# Minibinder substitutions at the interface with a Micrococcaceae protein

The target was the large polyvalent protein associated domain-containing protein from Micrococcaceae.

Target sequence: MTNSELLPYATEFVFTPAGTDRKDPDTRHFRVTVTWRGEDTWAVTWMGECWNGTEWEWEPSPSSREEDFLARCRFTLEEACTHARALADTVMPNGATFAQWQARRAAMQEAGGQ

Starting binder sequence: ELERLLYRFEQSVEALDPKDIPAMEYLAKLAEKIEEVIKNDDEKKEIVKRELGGVFEDYLVYKKSKSKKDLEKYAKNAKEFFAKKR

The two are predicted to dock like this:
């Protein structure tokens, strides 16, 4: 079975920052998720928010999702994946991007575990 | 948008490395935003008491003292509070 043959069965694609060690569980907070919401209709999500093309905004419960919200926060799969791949490098779970967080961890390790 | 801030607070606590002082400072900034949102709203203050328990009081202690000890206590108690919810 090819990758393209698997796509109709997929409901989520998860994107990590460039250089992520998938074995390190501490990197999970930088994941940006592309989530199926209907036929050719995907959301880009991170920490309960949806990407709207320019900023993150809170995603309301399904019954509260008005047409204006859906128009700005839904994408084709290709669009959503393009956004998510780029956004994973920019999200700030604790006020730092992945690159900044990784640099801080490296500096703390060099300090010798003090 | 108290709901949004409380969710972000919980997620930031889960992401918190207990040795990462800048991340603890970020968590204090989230509490500061929550404090501003609830400032004149007694109903929202009750929500924060329920959802954060004693953690919000620990933030207030740190806000006054600005000591590293109080920041670390706030972060530690936040980790413990949300660990019980899992």
């Amino acid at each position: 079975m090819t990758n393209s043959e698997l796509l109709p069965y997929a409901t989520e694609f998860v994107f990590t920052p460039a250089g992520t060690d998938r074995k390190d569980p501490d990197t999970r907070h930088f994941r940006v998720t592309v989530t199926w919401r209907g036929e050719d209709t995907w959301a880009v999500t991170w920490m309960g928010e949806c990407w709207n093309g320019t900023e993150w905004e809170w995603e309301p419960s399904p019954s509260s999702r008005e047409e204006d919200f859906l128009a700005r926060c839904r994408f084709t799969l290709e669009e959503a994946c393009t956004h998510a791949r780029a956004l994973a490098d920019t999200v700030m779970p604790n006020g730092a991007t992945f690159a900044q967080w990784q640099a801080r961890r490296a500096a703390m390790q060099e300090a010798g575990g003090q | 948008e108290l709901e949004r801030l409380l969710y972000r607070f919980e997620q930031s606590v889960e992401a918190l490395d207990p040795k990462d002082i800048p991340a603890m400072e970020y968590l204090a900034k989230l509490a500061e935003k929550i404090e501003e949102v609830i400032k004149n709203d007694d109903e929202k203050k009750e929500i924060v008491k329920r959802e954060l328990g004693g953690v919000f009081e620990d933030y207030l202690v740190y806000k006054k003292s600005k000591s590293k000890k109080d920041l670390e206590k706030y972060a530690k108690n936040a980790k413990e509070f949300f660990a019980k919810k899992r």

All structures and binding outcomes were computed predictions, not measurements.

## The target's N94 loop and the strands bearing E49 and W58

The first mutant combined S12N in binder helix 1 with Y26F in helix 2. S12 had hydrogen-bonded to the backbone of target P93, and Y26 had rested on target N94 and G95. The mutant was a better predicted binder and became the template for further substitutions. N12 lay against target N94 and formed hydrogen bonds involving both residues' backbones, while F26 kept the tyrosine's contacts. Binder R8 lost contact with target M47. The longer amide may have suited the loop's exposed backbone, although neither substitution was tested alone.

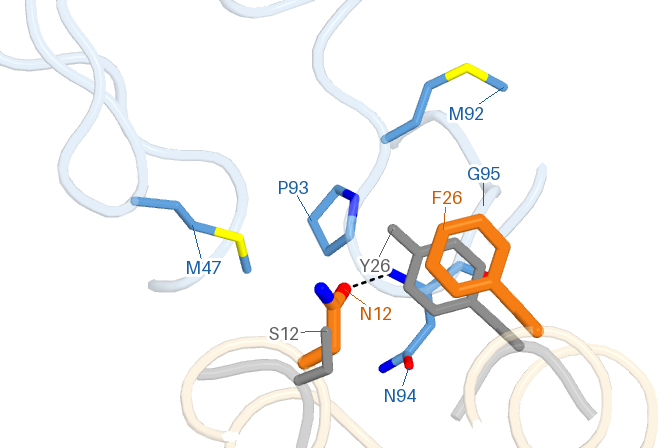
Y26F and S12N near target M47, P93, N94 and G95, with old side chains in gray, new ones in orange and target residues in blue. Dashes in these pictures mark polar contacts in a single prediction; the discussion ignores those that don't recur across predictions.

R4V, R8Q and L16I came next. In the template, both helix 1 arginines formed salt bridges with target E49, R4 also lay on target W58, and loop residue L16 grazed target N94. This mutant was expected to be a much weaker binder, and no reliable complex emerged. Removing both positive charges beside the glutamate was a plausible cause.

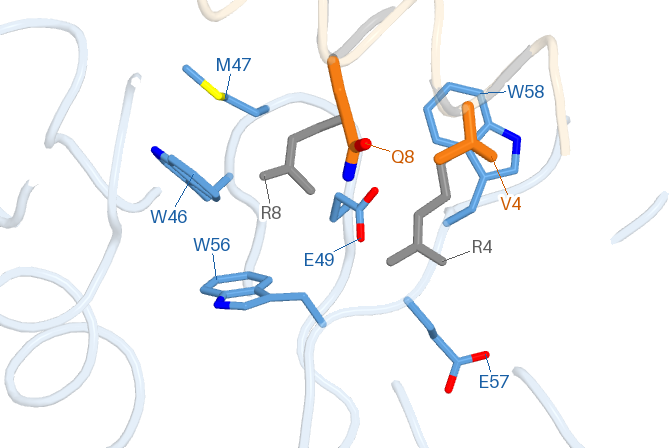
R4V and R8Q, overlaid on the template's pose, near target M47, E49 and W58.

R4P was paired with Q11F, replacing the arginine at target E49 and W58 and a helix 1 glutamine that touched target M47. The pair was predicted to destabilize the complex greatly. Without a dependable model of the bound state, neither substitution could be singled out.

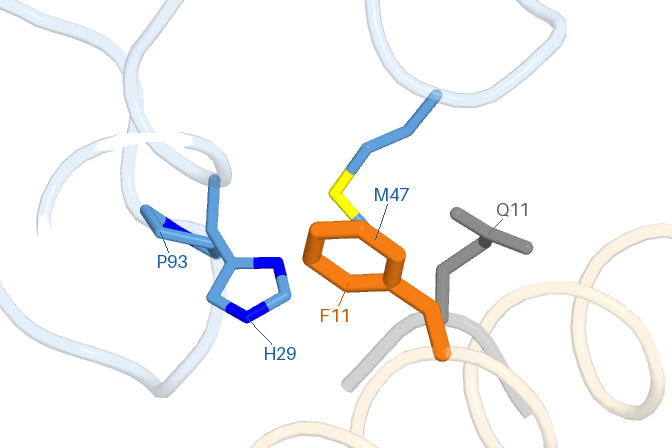
Q11F beside target H29, M47 and P93.

R8Q and A15G altered a salt-bridge partner of target E49 and a helix 1 alanine resting on target H29. The result was a far poorer predicted binder of uncertain placement. Glutamine lacks the charge, while glycine offers no methyl group and tends to loosen helices, so either could have contributed.

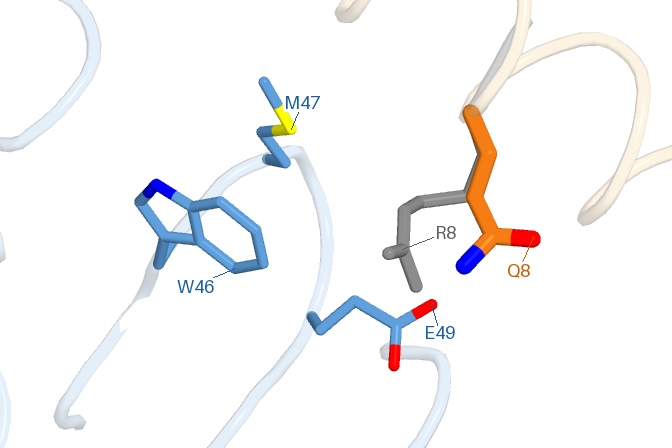
R8Q, overlaid on the template's pose, near target W46, M47 and E49.

Another mutant carried R4P, R8K and Q11F, changing both arginines at target E49 and the glutamine at target M47. Much weaker binding was expected, and the binder could not be positioned reliably. Lysine at position 8 thus did not rescue the R4P and Q11F pair in this template.

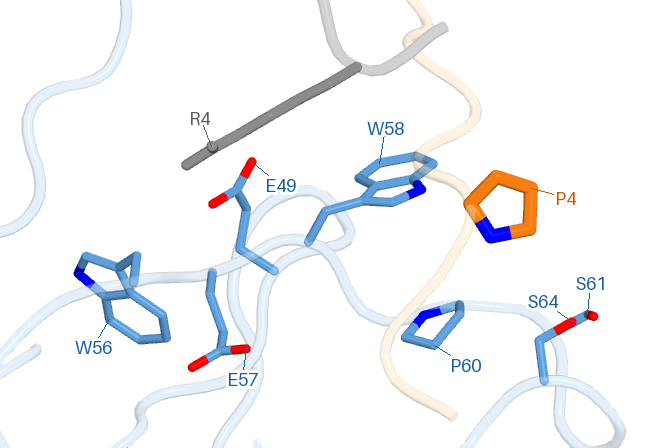
R4P, overlaid on the template's pose, near target E49, W56 and W58.

R8A, L16Q and F26H together replaced the bridge to target E49, a marginal contact with target N94, and the ring over target N94 and G95. They were predicted to destabilize the complex severely, and no clear binding mode remained. Loss of the charge at position 8 offered one explanation, although the other substitutions could also have mattered.

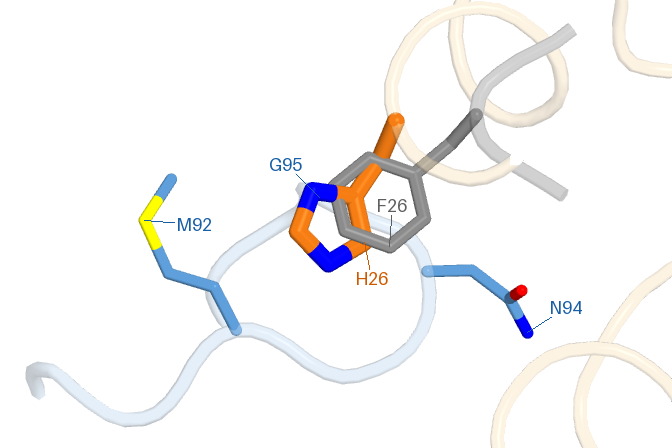
F26H, overlaid on the template's pose, near target M92, N94 and G95.

## The target helices bearing H29 and R104

Q11F and E14D in helix 1 were combined with P22E in helix 2. The original residues had touched target M47, H29 and R104, respectively. This mutant was expected to be a stronger binder, and all three substitutions were carried forward. F11 nestled among target H29, W46, M47 and P93, a largely nonpolar patch suited to an aromatic ring. D14 added a salt bridge to target R28 and a hydrogen bond to target H29, E22 paired with target R104, and R8 regained contact with target M47. Fuller packing and complementary charges probably helped, in unknown proportions.

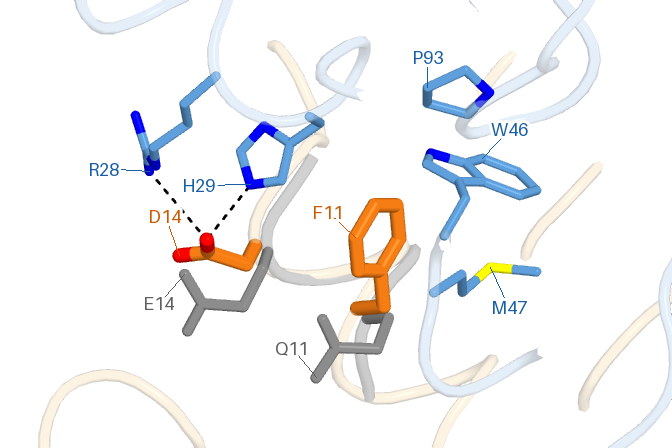
Q11F and E14D among target R28, H29, W46, M47 and P93.

The new template received D20A, A23F and L27F. Loop residue D20 had formed a salt bridge with target R104 and leaned on target M108. In helix 2, A23 had sat against target N94, which L27 only brushed. The mutant was a far poorer predicted binder and yielded no trustworthy structure. A lost charge pair or crowding by the added rings might have been responsible.

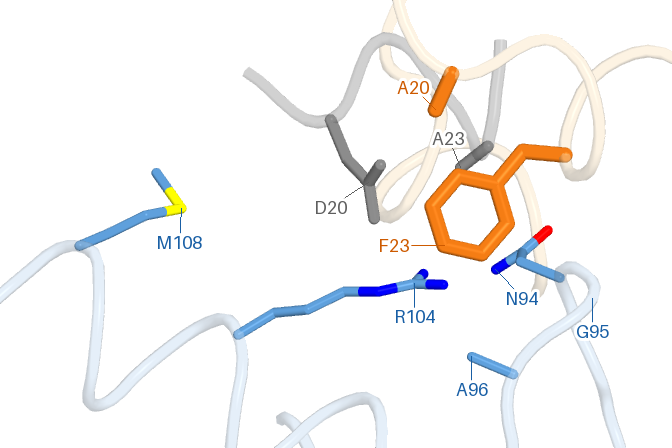
A23F and D20A near target N94, G95, R104 and M108.

## Contacts around target W58, N94 and R104

R4P and F26S were then introduced together. In this template, R4 bridged to target E49, lay on target W58 and hydrogen-bonded to the backbone of target W56, while F26 covered target N94 and G95. A large destabilization was predicted, with the binding geometry unresolved. The remaining contacts may have been unable to compensate for shortening both side chains.

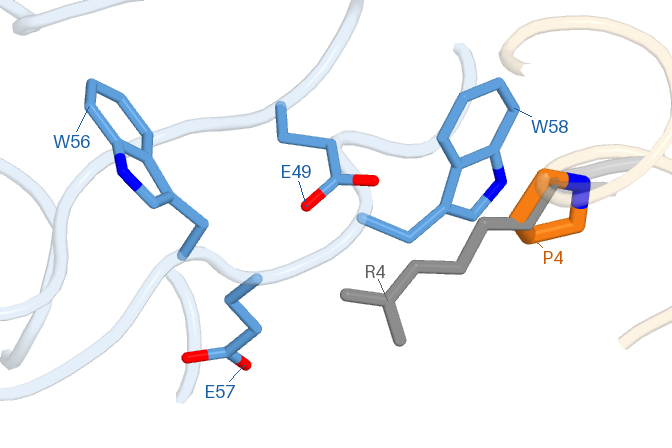
R4P, overlaid on the template's pose, beside target E49, W56, E57 and W58.

N12M, D20G and F26Y changed the asparagine bonded to target N94, the aspartate at target R104 and M108, and the ring on target N94 and G95. This combination was expected to bind much more weakly and gave no credible arrangement. Methionine and glycine could not reproduce the polar side-chain interactions, which probably mattered more than restoring the starting tyrosine.

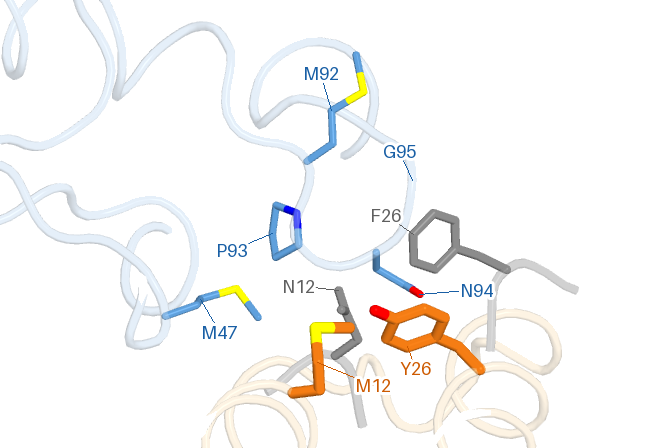
N12M and F26Y near target M47, P93, N94 and G95.

A15M and A23E enlarged two alanines that had touched target H29 and N94, respectively. The mutant was a far poorer predicted binder. M15 reached target H29, F30, P93 and N94, while E23 gained a hydrogen bond to target N94 and a salt bridge to target R104. However, binder F11 lost target W46, and binder N12 exchanged its hydrogen bonds with target N94 for one to the backbone of target P93. The larger side chains apparently gained contacts at the expense of more useful ones nearby.

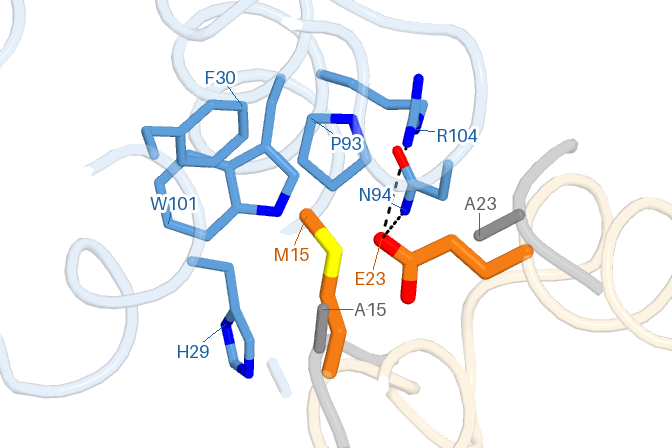
A15M and A23E among target H29, F30, P93, N94 and R104.

R4P was next combined with A23G, affecting the arginine at target E49, W56 and W58 and the alanine against target N94. The two were predicted to destabilize the complex sharply. No reliable placement was found, so a cost from losing the arginine's polar bonds together with the alanine's methyl group remained conjecture.

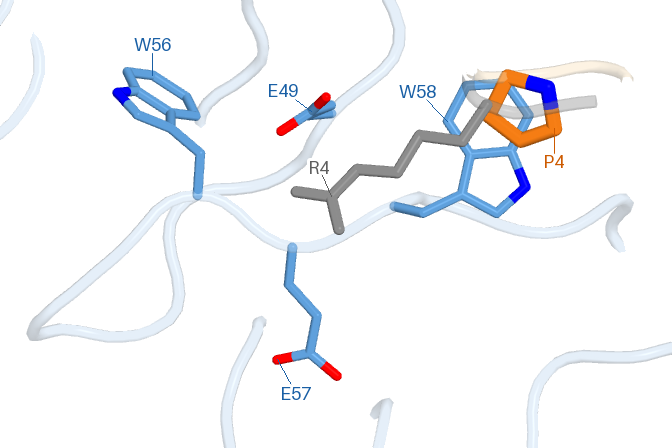
R4P, superimposed on the template's pose, with target E49, W56 and W58.

L16I, K19R and D20E all fell in the binder's loop. L16 and K19 had made only glancing contact with target N94 and M108, respectively, whereas D20 had paired with target R104. Although conservative, the substitutions gave a much poorer predicted binder with no well-defined orientation. The loop may have depended on side-chain length and shape as well as charge.

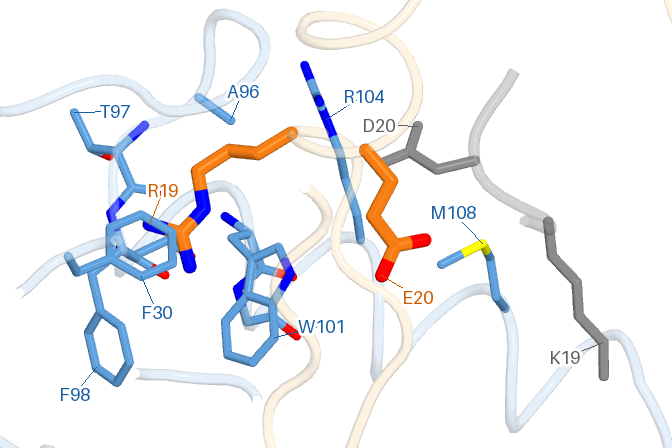
D20E and K19R, overlaid on the template's pose, near target W101, R104 and M108.

R8N, A23L and L27H replaced the arginine at target M47 and E49, the alanine on target N94 and the leucine at the fringe of that contact. Far weaker binding was expected, and the complex could not be modelled with confidence. The result was consistent with a need for positive charge at position 8, limited room at position 23, or both.

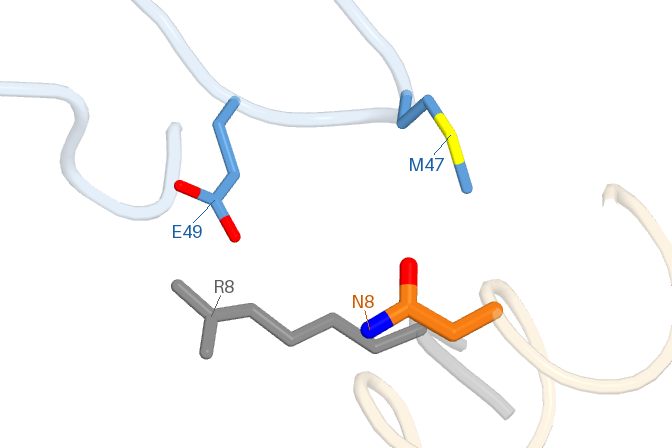
R8N beside target M47 and E49.

## The contact faces of binder helices 1 and 2

F11Y, D14E and F26Y added hydroxyls to the rings at the target's W46 patch and N94 loop, and lengthened the acid bound to target R28 and H29. The mutant was a poorer predicted binder. Y11 hydrogen-bonded to target W46 and the backbone of target H29 but lost target P93, while Y26 kept the same neighbours. E14 scarcely reached target R28 and H29, suggesting that the shorter aspartate had placed its charge better.

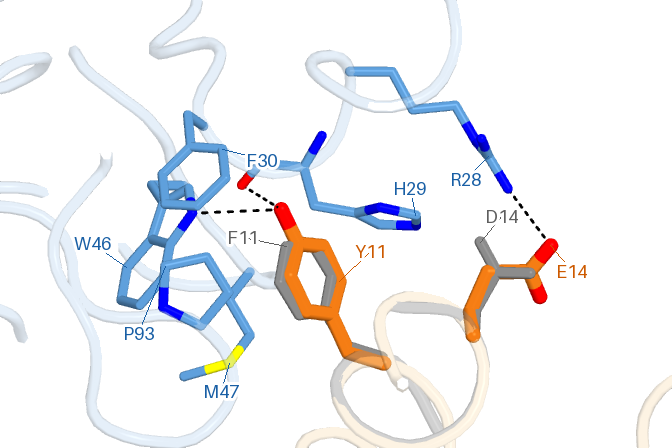
F11Y and D14E among target R28, H29, W46, M47 and P93.

R4K, R8K and N12Y exchanged both arginines facing target E49 and the asparagine bonded to target N94. The set was predicted to destabilize the complex greatly and left the binder's position uncertain. Because the lysines preserved charge, a bulky tyrosine against the target loop was a reasonable, though unproven, suspect.

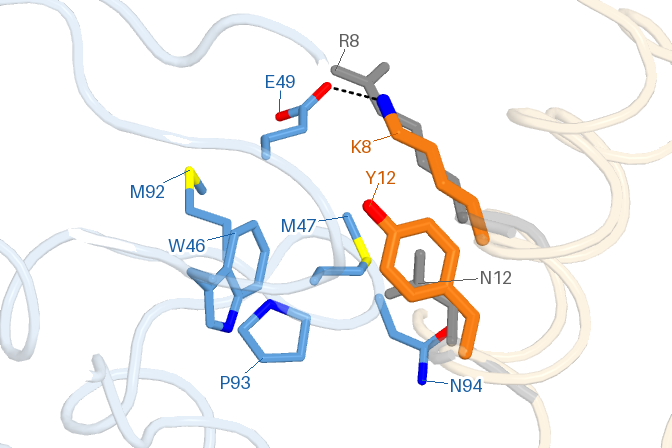
N12Y and R8K near target M47, E49, P93 and N94.

R4P, R8K and F26S were combined at positions that had contacted target E49, W56 and W58, target M47 and E49, and target N94 and G95, respectively. This mutant was expected to be a stronger binder and became the template. P4 rested on target W58, K8 lay along target M47 and E49 while keeping the salt bridge, and S26 touched target N94. Proline can fit near the start of a helix and presents a nonpolar ring to tryptophan. Only R8K distinguished this mutant from the much poorer R4P and F26S pair, so lysine made the difference in that background, perhaps by fitting more closely against the glutamate.

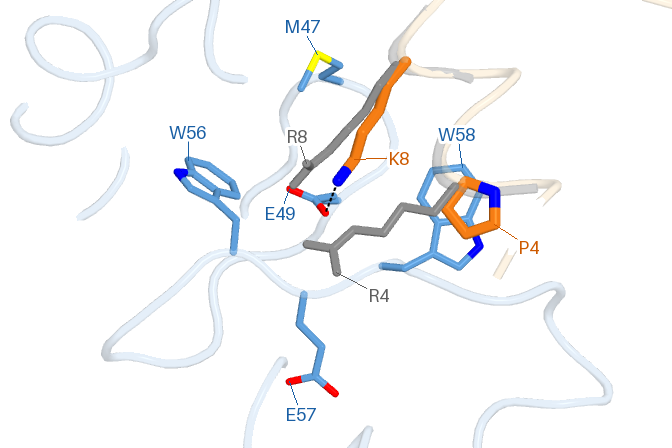
R4P and R8K beside target M47, E49 and W58.

E22Q and S26T modified helix 2, where E22 had formed a salt bridge with target R104 and S26 had touched target N94. A far poorer predicted binder resulted. Q22 still lay against target R104 but offered a hydrogen bond in place of the charge pair, and T26 stayed on target N94. Neutralizing the acid seemed the likelier cause, although threonine's branching was not tested separately.

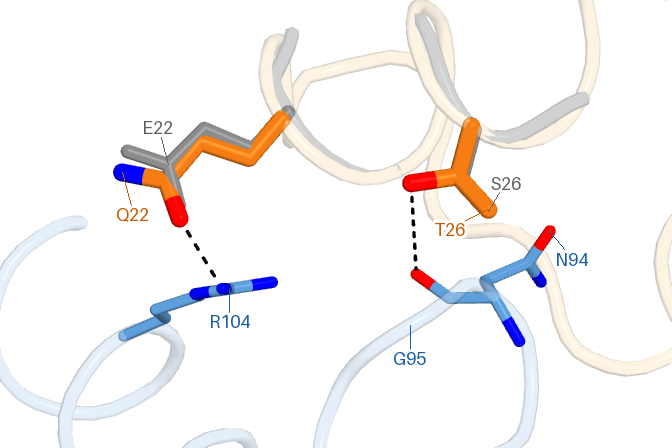
E22Q and S26T near target N94, G95 and R104.

F11V, E22Q and A23P replaced the ring among target H29, W46, M47 and P93, the acid at target R104 and the alanine on target N94. The mutant was expected to be a much weaker binder, with no dependable bound structure. Reduced packing, the lost charge and a proline in helix 2 could each have played a part.

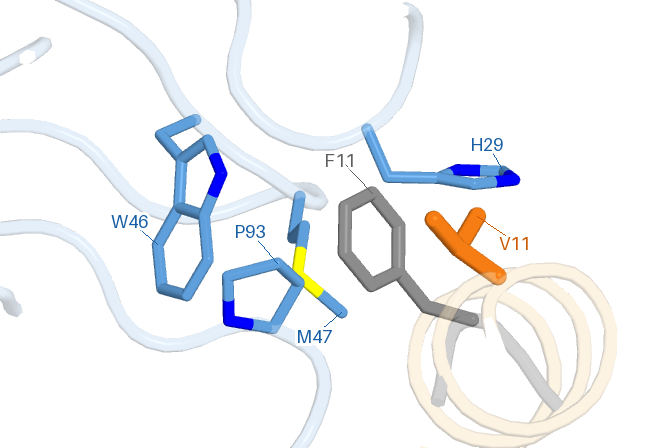
F11V among target H29, W46, M47 and P93.

## The interface as a whole

The best design carried R4P, R8K, Q11F, S12N, E14D, P22E and Y26S relative to the start. It was a far better predicted binder than the starting design, and its interface was modelled with confidence.

Final binder sequence: ELEPLLYKFEFNVDALDPKDIEAMESLAKLAEKIEEVIKNDDEKKEIVKRELGGVFEDYLVYKKSKSKKDLEKYAKNAKEFFAKKR

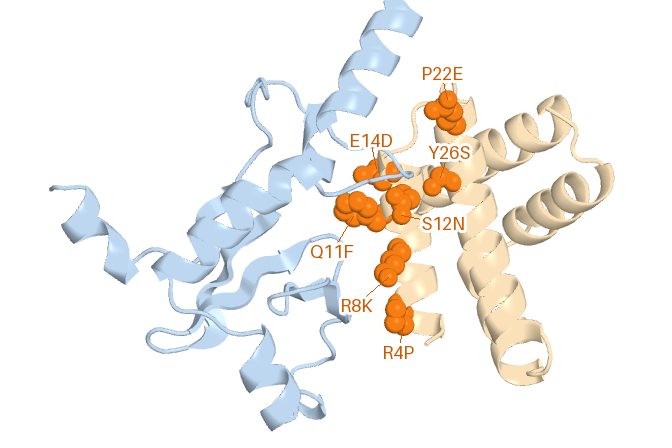
The whole final complex, with the target in pale blue, the binder in pale orange and side chains that differ from the start as orange spheres.

Along binder helix 1, the predictions favored nonpolar packing flanked by well-placed polar groups. P4 and the unchanged Y7 covered target W58, with Y7 also on target M47 and G48, and phenylalanine at position 11 occupied the patch formed by target H29, W46, M47 and P93. The preferred polar groups were a positive charge at position 8 for target E49, asparagine at 12 for the backbone of target N94, and aspartate at 14 for target R28 and H29.

In the binder's loop and helix 2, the predictions favored D20 and E22 as acidic partners for target R104. Alanine appeared to suit position 23 against target N94, as it did position 15 against target H29. Position 26 accommodated either an aromatic ring or serine, depending on the other substitutions.

Mutants that neutralized position 8, 20 or 22, put a bulky residue at 12, or replaced either alanine were all poorer predicted binders, although each carried other substitutions too. Context also mattered: R4P, R8K and Q11F were strongly disfavored together in an early template, yet all belonged to the best design alongside D14, E22 and S26. The predictions therefore favored these side chains as a compatible set, with the charge pairs preserved and no added bulk at the close contacts.